Side-chain chemistry of a nanobody interface with a FluMu prophage protein

An acidic protein surface poses a chemical problem: its carboxylates are well hydrated, and a binder that covers them must replace the lost water with charged or hydrogen-bonding partners. The target here, the Mu-like prophage FluMu N-terminal domain-containing protein, offers such a site, with glutamates and small hydrophobic residues spread over a helix, a strand and loops. All structures and binding effects below are computed estimates that only experiment could confirm.

Target sequence: MHLIYTTRRRGFEPGRQYRNPRFFAGADKAATSVTVEGHHPDVVAAYEAAGIEVEVIGAEEPRPDDAESDERARRAELMDAIEQTTGKRPGANTKTETLEQRMAEIESSSQAEDGQE

Starting nanobody: QVQLQESGGGLVQAGGSLRLSCAASEHIPGLNAMGWFRQAPGKEREFVAAIRWKGGTKYYADSVKGRFTISRDNAKRTQYLQMSSLKPEDTAVYYCAARVGEGYPPTPGYYDYWGQGTQVTVSS

Predicted starting complex, target first:
Amino acid sequence: MHLIYTTRRRGFEPGRQYRNPRFFAGADKAATSVTVEGHHPDVVAAYEAAGIEVEVIGAEEPRPDDAESDERARRAELMDAIEQTTGKRPGANTKTETLEQRMAEIESSSQAEDGQE
Amino acid sequence: QVQLQESGGGLVQAGGSLRLSCAASEHIPGLNAMGWFRQAPGKEREFVAAIRWKGGTKYYADSVKGRFTISRDNAKRTQYLQMSSLKPEDTAVYYCAARVGEGYPPTPGYYDYWGQGTQVTVSS
Repeated sequence: MHLIYTTRRRGFEPGRQYRNPRFFAGADKAATSVTVEGHHPDVVAAYEAAGIEVEVIGAEEPRPDDAESDERARRAELMDAIEQTTGKRPGANTKTETLEQRMAEIESSSQAEDGQE
Repeated sequence: QVQLQESGGGLVQAGGSLRLSCAASEHIPGLNAMGWFRQAPGKEREFVAAIRWKGGTKYYADSVKGRFTISRDNAKRTQYLQMSSLKPEDTAVYYCAARVGEGYPPTPGYYDYWGQGTQVTVSS
């Protein structure tokens, strides 16, 4: 069984088995080989440890620059604040500008969100 | 002294194929991964492909997905890069690299050994 870990939203081929790496809960020992699209080191490490063949596509590391660590800290603060206010944590790939806009919109439009758990 | 020797570069028409090879001159204790990086004139060196020596995990840049295939022969201390459907944008010097120690293979700053490079030129 060959598994494809991807966050793609289209271009799925019939007969292929796709998994979303964002919900990764451990290696599937029934797999004989795995393709990982993008940077998901937790998935890669789990399948390597299981002795299952792994192929990674689009594997380039993020390209941090001098401002990168500062942006990461600010993003973490924004994601924590949005989660505390709305009950939902934004996705890791959400742009910093988008996070800032969501906080501003939350402040200007309403307070409580949710009742969820 | 460990030497990495690339071969298989050259001139090819767009849509064509080339196979690069890279051999280590001697055993590398603790070899973790081998890989290929490329640099076009006036551009920064970029990751192309890598292979984890233990277990054989393969890593590809998005720009080469579906066109390039990396492989290795542990007994010969050799990695191979099969390049297909070549485009003029693939024109560059291709460098073989080898790393000792843990780390994420696409990261260029942690490779301990580098070849001198082999030119690949893709004409339209």

Numbering runs sequentially along each chain, without an antibody scheme. Initially, binder residues 58 and 60 pair with the backbone of the target's strand and following loop, CDR2 engages target Glu48, and CDR3 lies against target His39, Ala59 and Glu61. All mutations are in the binder, and each mutant derives from the baseline, the best design so far.

With p.Thr57Ser + p.Tyr59Arg + p.Tyr104Lys + p.Thr107Ser, the binder is predicted to grip the target far worse. No reliable pose emerges. The tyrosines lay against target Val56, Ala59 and His39, and flexible cations may replace those rings poorly, even on an acidic surface.

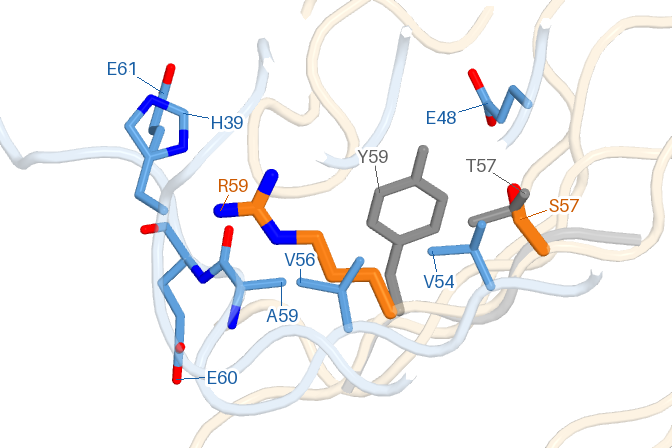
Binder p.Thr57Ser and p.Tyr59Arg are overlaid on the baseline pose near target Glu48, Val54 and Val56, with old side chains gray, new ones orange and target residues blue. Dashes in these pictures mark polar contacts in a single prediction; some don't hold up in repeat predictions, and the text doesn't count them.

In the p.Gly56Pro + p.Thr57Glu mutant, predicted recognition is far poorer than in the baseline. The model finds no convincing complex. Binder Thr57 hydrogen-bonded to target Glu48, which a glutamate would probably repel, while proline may distort CDR2.

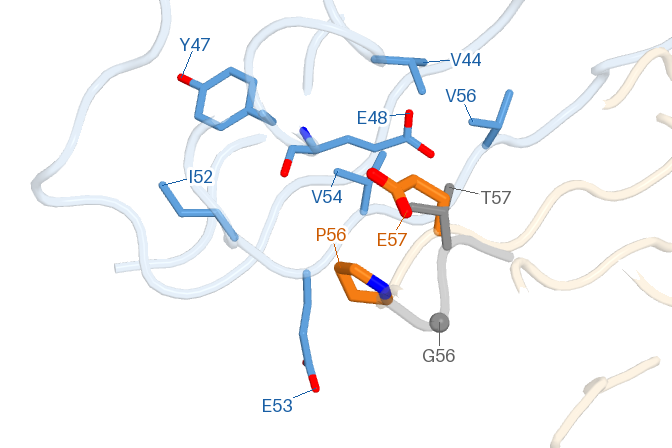
Binder p.Gly56Pro and p.Thr57Glu are overlaid on the baseline pose near target Glu48 and Val54.

With p.Arg52Lys + p.Lys58Arg + p.Val100Ala + p.Asp112Asn in place, predicted binding rises, and this mutant becomes the baseline. In CDR2, Lys52 preserves the salt bridge to target Glu48, while Arg58 keeps its backbone hydrogen bonds and adds a bridge to target Glu53. That ion pair plausibly helps, though it is not tested alone. Neither CDR3 mutation makes lasting contact.

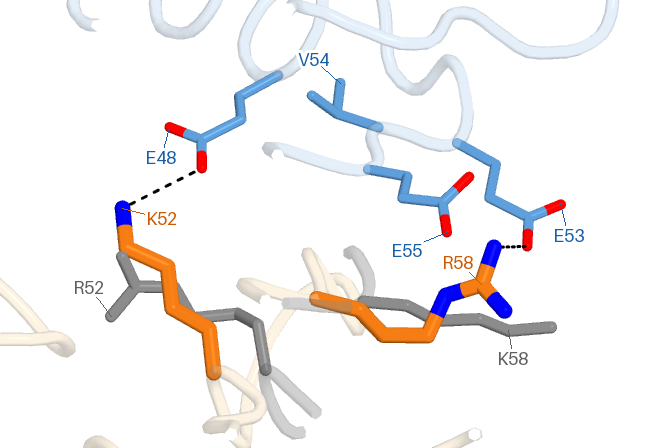
Binder p.Arg52Lys and p.Lys58Arg appear with target Glu48 and Glu53.

The p.Lys52Tyr + p.Thr57Ser + p.Tyr104Asn + p.Thr107Trp mutant is predicted to be a much weaker binder. Its placement is uncertain. Tyrosine cannot supply the charge that paired with target Glu48, and asparagine lacks the ring that covered target His39, so both loops may suffer.

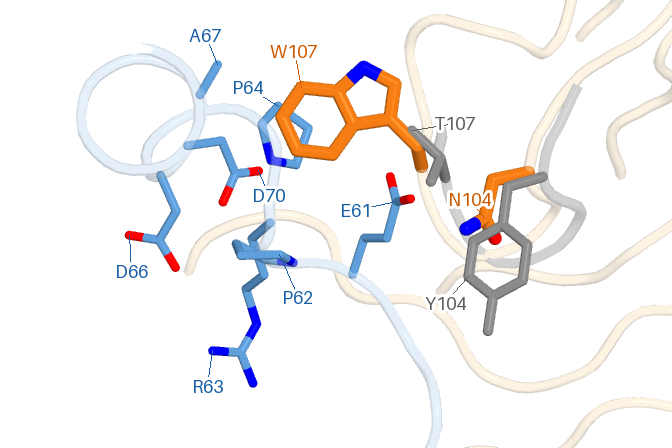
Binder p.Tyr104Asn and p.Thr107Trp are overlaid on the baseline pose near target Glu61, Pro62 and Arg63.

The p.Arg58Pro + p.Tyr59Ser + p.Tyr104Phe mutant is modelled as binding far less tightly. It has no dependable pose. Proline lacks the amide hydrogen used in strand pairing, serine offers target Val56 little surface, and phenylalanine lacks the hydroxyl available for bonding to target His39.

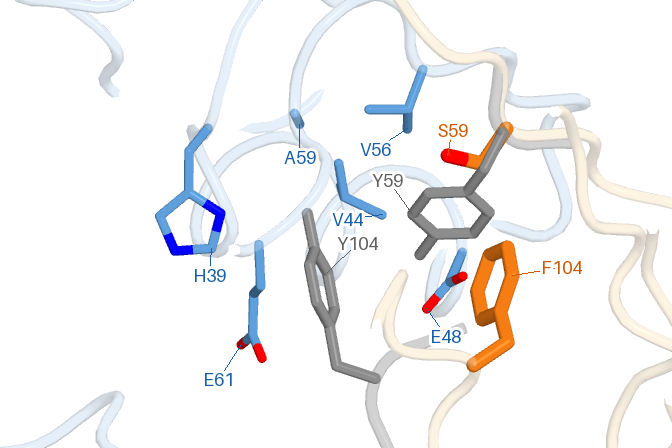
Binder p.Tyr59Ser and p.Tyr104Phe are overlaid on the baseline pose near target His39 and Val56.

Should p.Lys52Arg + p.Arg58Phe + p.Tyr59Leu be made, recognition is expected to deteriorate sharply. Docking is unresolved. Since binder Arg52 was accommodated in the starting design, suspicion falls on the lost bridge to target Glu53 and the altered packing against target Val56.

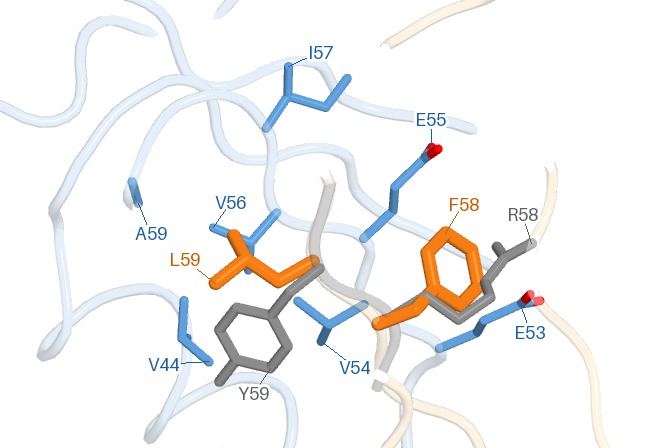
Binder p.Arg58Phe and p.Tyr59Leu are overlaid on the baseline pose near target Glu53 and Val56.

With p.Arg58Leu + p.Tyr59Lys + p.Tyr104Glu + p.Pro106Arg, the predicted grip is far worse. No trustworthy pose results. Two packing rings disappear, and the new glutamate would sit near target Glu61, where repulsion is likely.

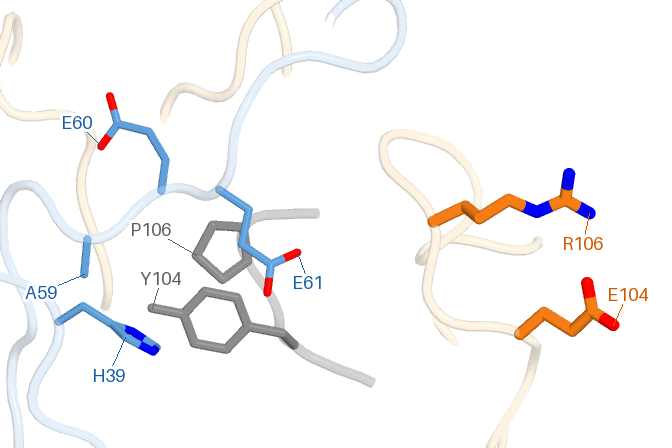
Binder p.Tyr104Glu and p.Pro106Arg are overlaid on the baseline pose near target His39, Glu60 and Glu61.

In the p.Arg58Leu + p.Pro106Tyr mutant, predicted recognition improves, making it the new baseline. Leu58 gives up the bridge to target Glu53 but still pairs with the strand. In CDR3, Tyr106 lies against target His39, Ala59 and Glu60 and takes over the His39 hydrogen bond from binder Tyr104, which now reaches target Pro41. The added ring probably outweighs the lost ion pair.

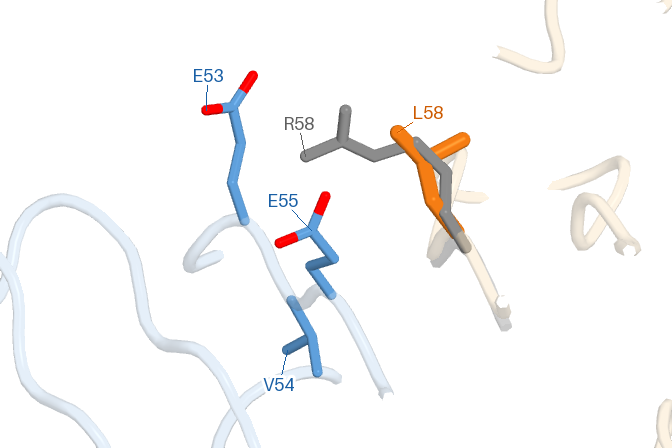
Binder p.Arg58Leu appears with target Glu53, Val54 and Glu55.

With p.Leu58Phe + p.Tyr104Arg in place, computed binding falls steeply. The complex is poorly defined. Arginine could complement target Glu61 but may fit target His39 and Pro41 less well than tyrosine, and the phenylalanine may also contribute.

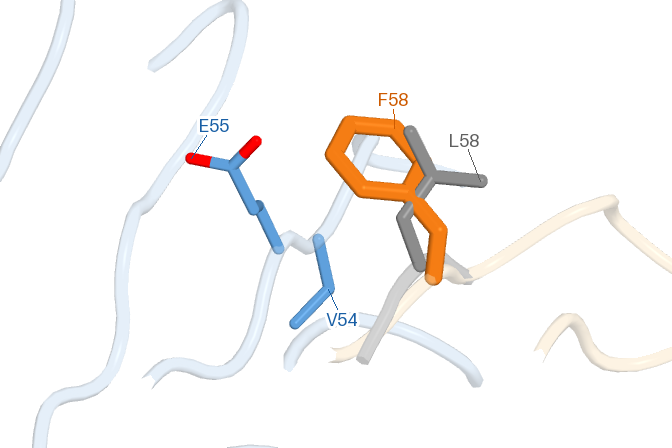
Binder p.Leu58Phe is overlaid on the baseline pose near target Val54 and Glu55.

The p.Tyr59Phe + p.Tyr104Gly + p.Tyr106Phe mutant is a far weaker binder in the model. No credible pose is found. The phenylalanines remove only hydroxyls, including the likely partner of target His39, whereas glycine removes a whole packing side chain and is the likelier cause.

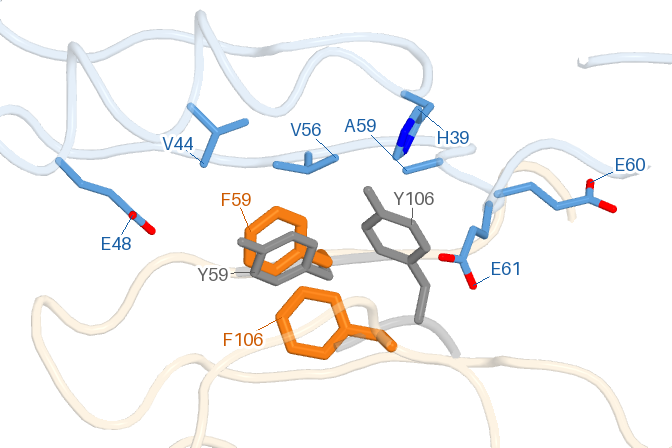
Binder p.Tyr59Phe and p.Tyr106Phe are overlaid on the baseline pose near target His39 and Val56.

The p.Leu58Arg + p.Arg99Leu + p.Gly101Asp mutant is predicted to bind more tightly and is carried forward as the baseline. Arg58 restores the salt bridge to target Glu53, now with binder Tyr106 present. This is the simplest explanation, although CDR3 residues 99 and 101, which form no persistent target contacts, could act through loop shape.

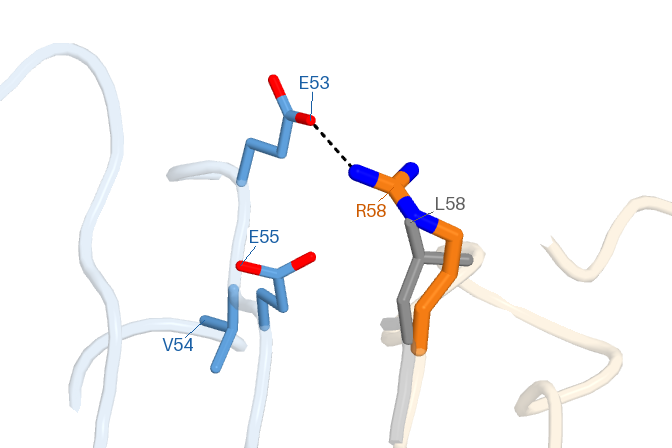
Binder p.Leu58Arg appears with target Glu53, Val54 and Glu55.

Should p.Arg58Lys + p.Leu99Gln + p.Tyr106Pro + p.Thr107Gly be made, recognition is expected to worsen greatly. The binder shifts on the target. Lys58, although cationic, does not bridge to target Glu53, and Pro106 leaves target His39. Binder residues 104, 107 and 110 all lose interactions with target Glu61, suggesting a loosened CDR3.

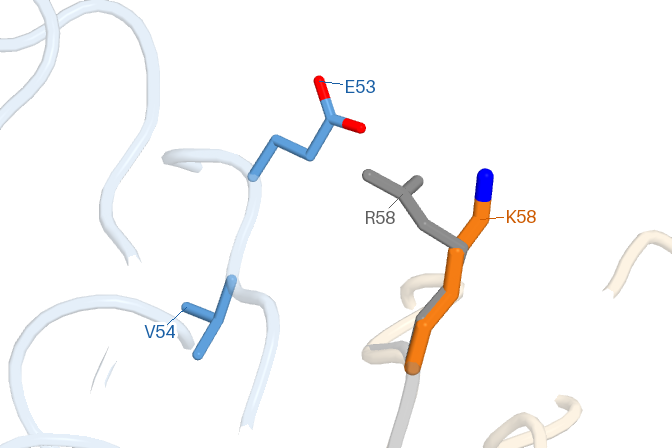
Binder p.Arg58Lys appears near target Glu53 and Val54, with the old binder overlaid on the new pose.

With p.Thr57His + p.Tyr104Gly + p.Tyr106Gly + p.Tyr110His, the modelled grip is much worse. The binder cannot be placed reliably. CDR3 loses three tyrosines that covered target His39, Pro41 and Ala59 to Glu61, and histidine may crowd the space beside target Glu48.

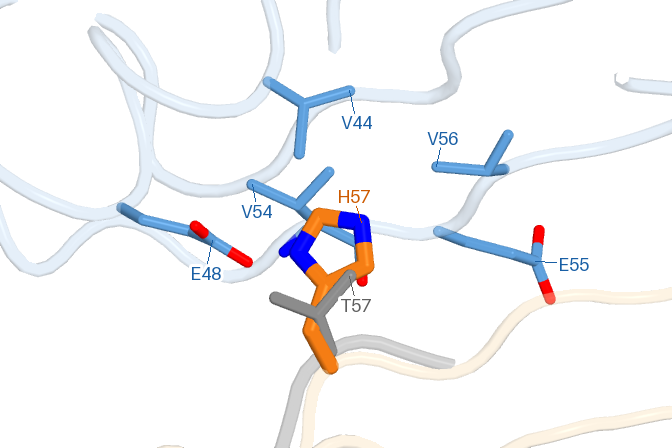
Binder p.Thr57His is overlaid on the baseline pose near target Glu48 and Val54.

In the p.Lys52His + p.Thr57Asn + p.Tyr106Phe mutant, computed recognition is far poorer. No clear binding mode remains. Histidine, mostly neutral, is an unlikely salt-bridge partner for target Glu48, and the hydroxyls at binder positions 57 and 106 are gone, so several polar anchors may fail together.

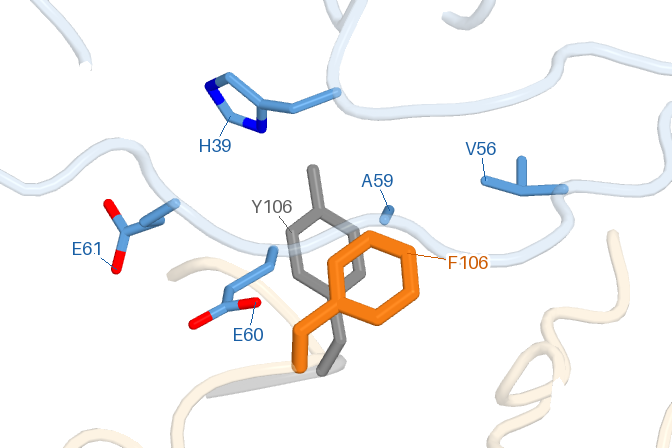
Binder p.Tyr106Phe is overlaid on the baseline pose near target His39, Ala59 and Glu60.

With p.Gly55Ser + p.Arg58Lys + p.Tyr106Thr + p.Pro108Glu in place, predicted binding falls. Ser55 gains a hydrogen bond to target Glu48, and Thr106 one to the backbone of target Ala59. These apparently do not repay the lost bridge to target Glu53, the missing ring against target His39 and the reduced contact with target Glu61. Binder Glu108 finds no steady partner.

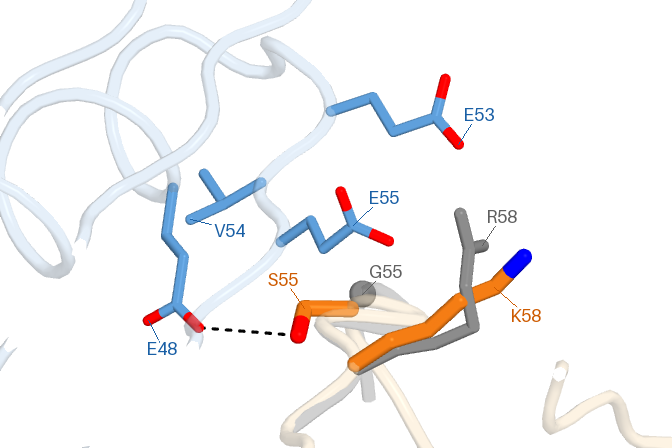
Binder p.Gly55Ser and p.Arg58Lys appear with target Glu48 and Glu53.

The p.Tyr59Phe + p.Tyr104Pro + p.Tyr106Leu mutant is expected to be a far weaker binder. Its pose is indeterminate. Both rings around target His39 are removed, leucine cannot form the hydrogen bond, and proline may reshape CDR3.

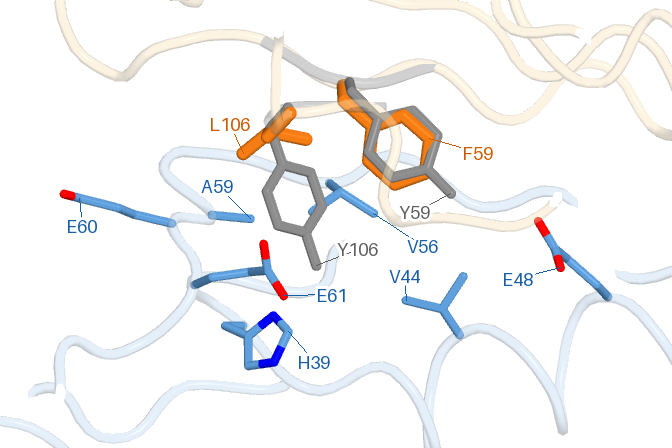
Binder p.Tyr59Phe and p.Tyr106Leu are overlaid on the baseline pose near target His39 and Val56.

The p.Arg58Trp + p.Tyr104Trp + p.Thr107Asn mutant is computed to bind far less tightly. No well-defined complex emerges. The charge facing target Glu53 is lost, and larger side chains may not reproduce the fit of binder Tyr104 and Thr107 around target Glu61.

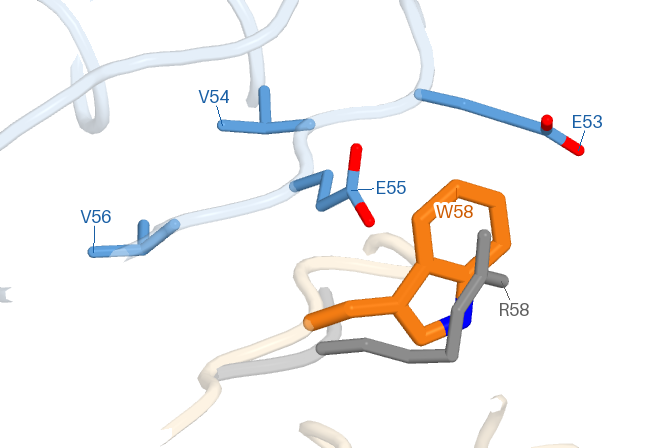
Binder p.Arg58Trp is overlaid on the baseline pose near target Glu53 and Glu55.

The best design overall carries p.Arg52Lys + p.Lys58Arg + p.Arg99Leu + p.Val100Ala + p.Gly101Asp + p.Pro106Tyr + p.Asp112Asn. It is predicted to bind far better than the starting nanobody, with a confidently modelled interface.

Final nanobody: QVQLQESGGGLVQAGGSLRLSCAASEHIPGLNAMGWFRQAPGKEREFVAAIKWKGGTRYYADSVKGRFTISRDNAKRTQYLQMSSLKPEDTAVYYCAALADEGYPYTPGYYNYWGQGTQVTVSS

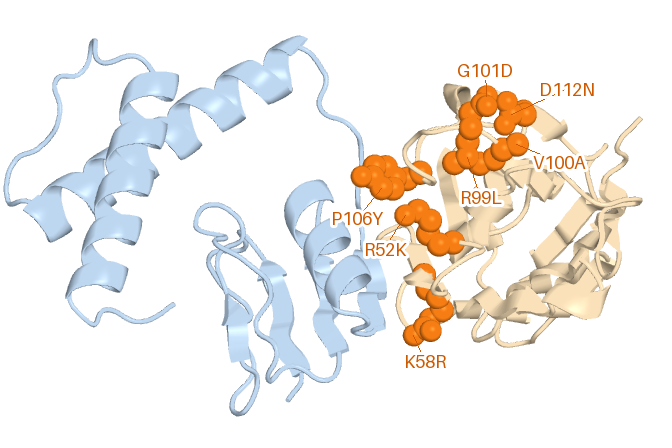
The final complex shows the target in pale blue, the binder in pale orange and side chains differing from the start as orange spheres.

For this target, the predictions favor backbone pairing through binder positions 58 and 60, supported by well-placed cations: lysine or arginine at 52 for target Glu48, and arginine at 58 for target Glu53, which lysine does not engage. Binder Thr57 adds a compact hydrogen-bond donor for Glu48, while binder Tyr59 and Tyr60 cover target Val56, Glu55 and Ile57. In CDR3, they favor tyrosines at 104 and 106 around target His39, Pro41 and the loop from Ala59 to Glu61, with binder Thr107 and Tyr110 hydrogen-bonding to Glu61.

The predictions disfavor acids facing the target's glutamates, proline in the paired strand, and trading interface tyrosines for small or charged residues. Every mutant altering binder Thr57, Tyr59 or Tyr104 lacks a reliable pose. Each also carries other mutations, so individual blame is inferred, but these three side chains appear safest left intact.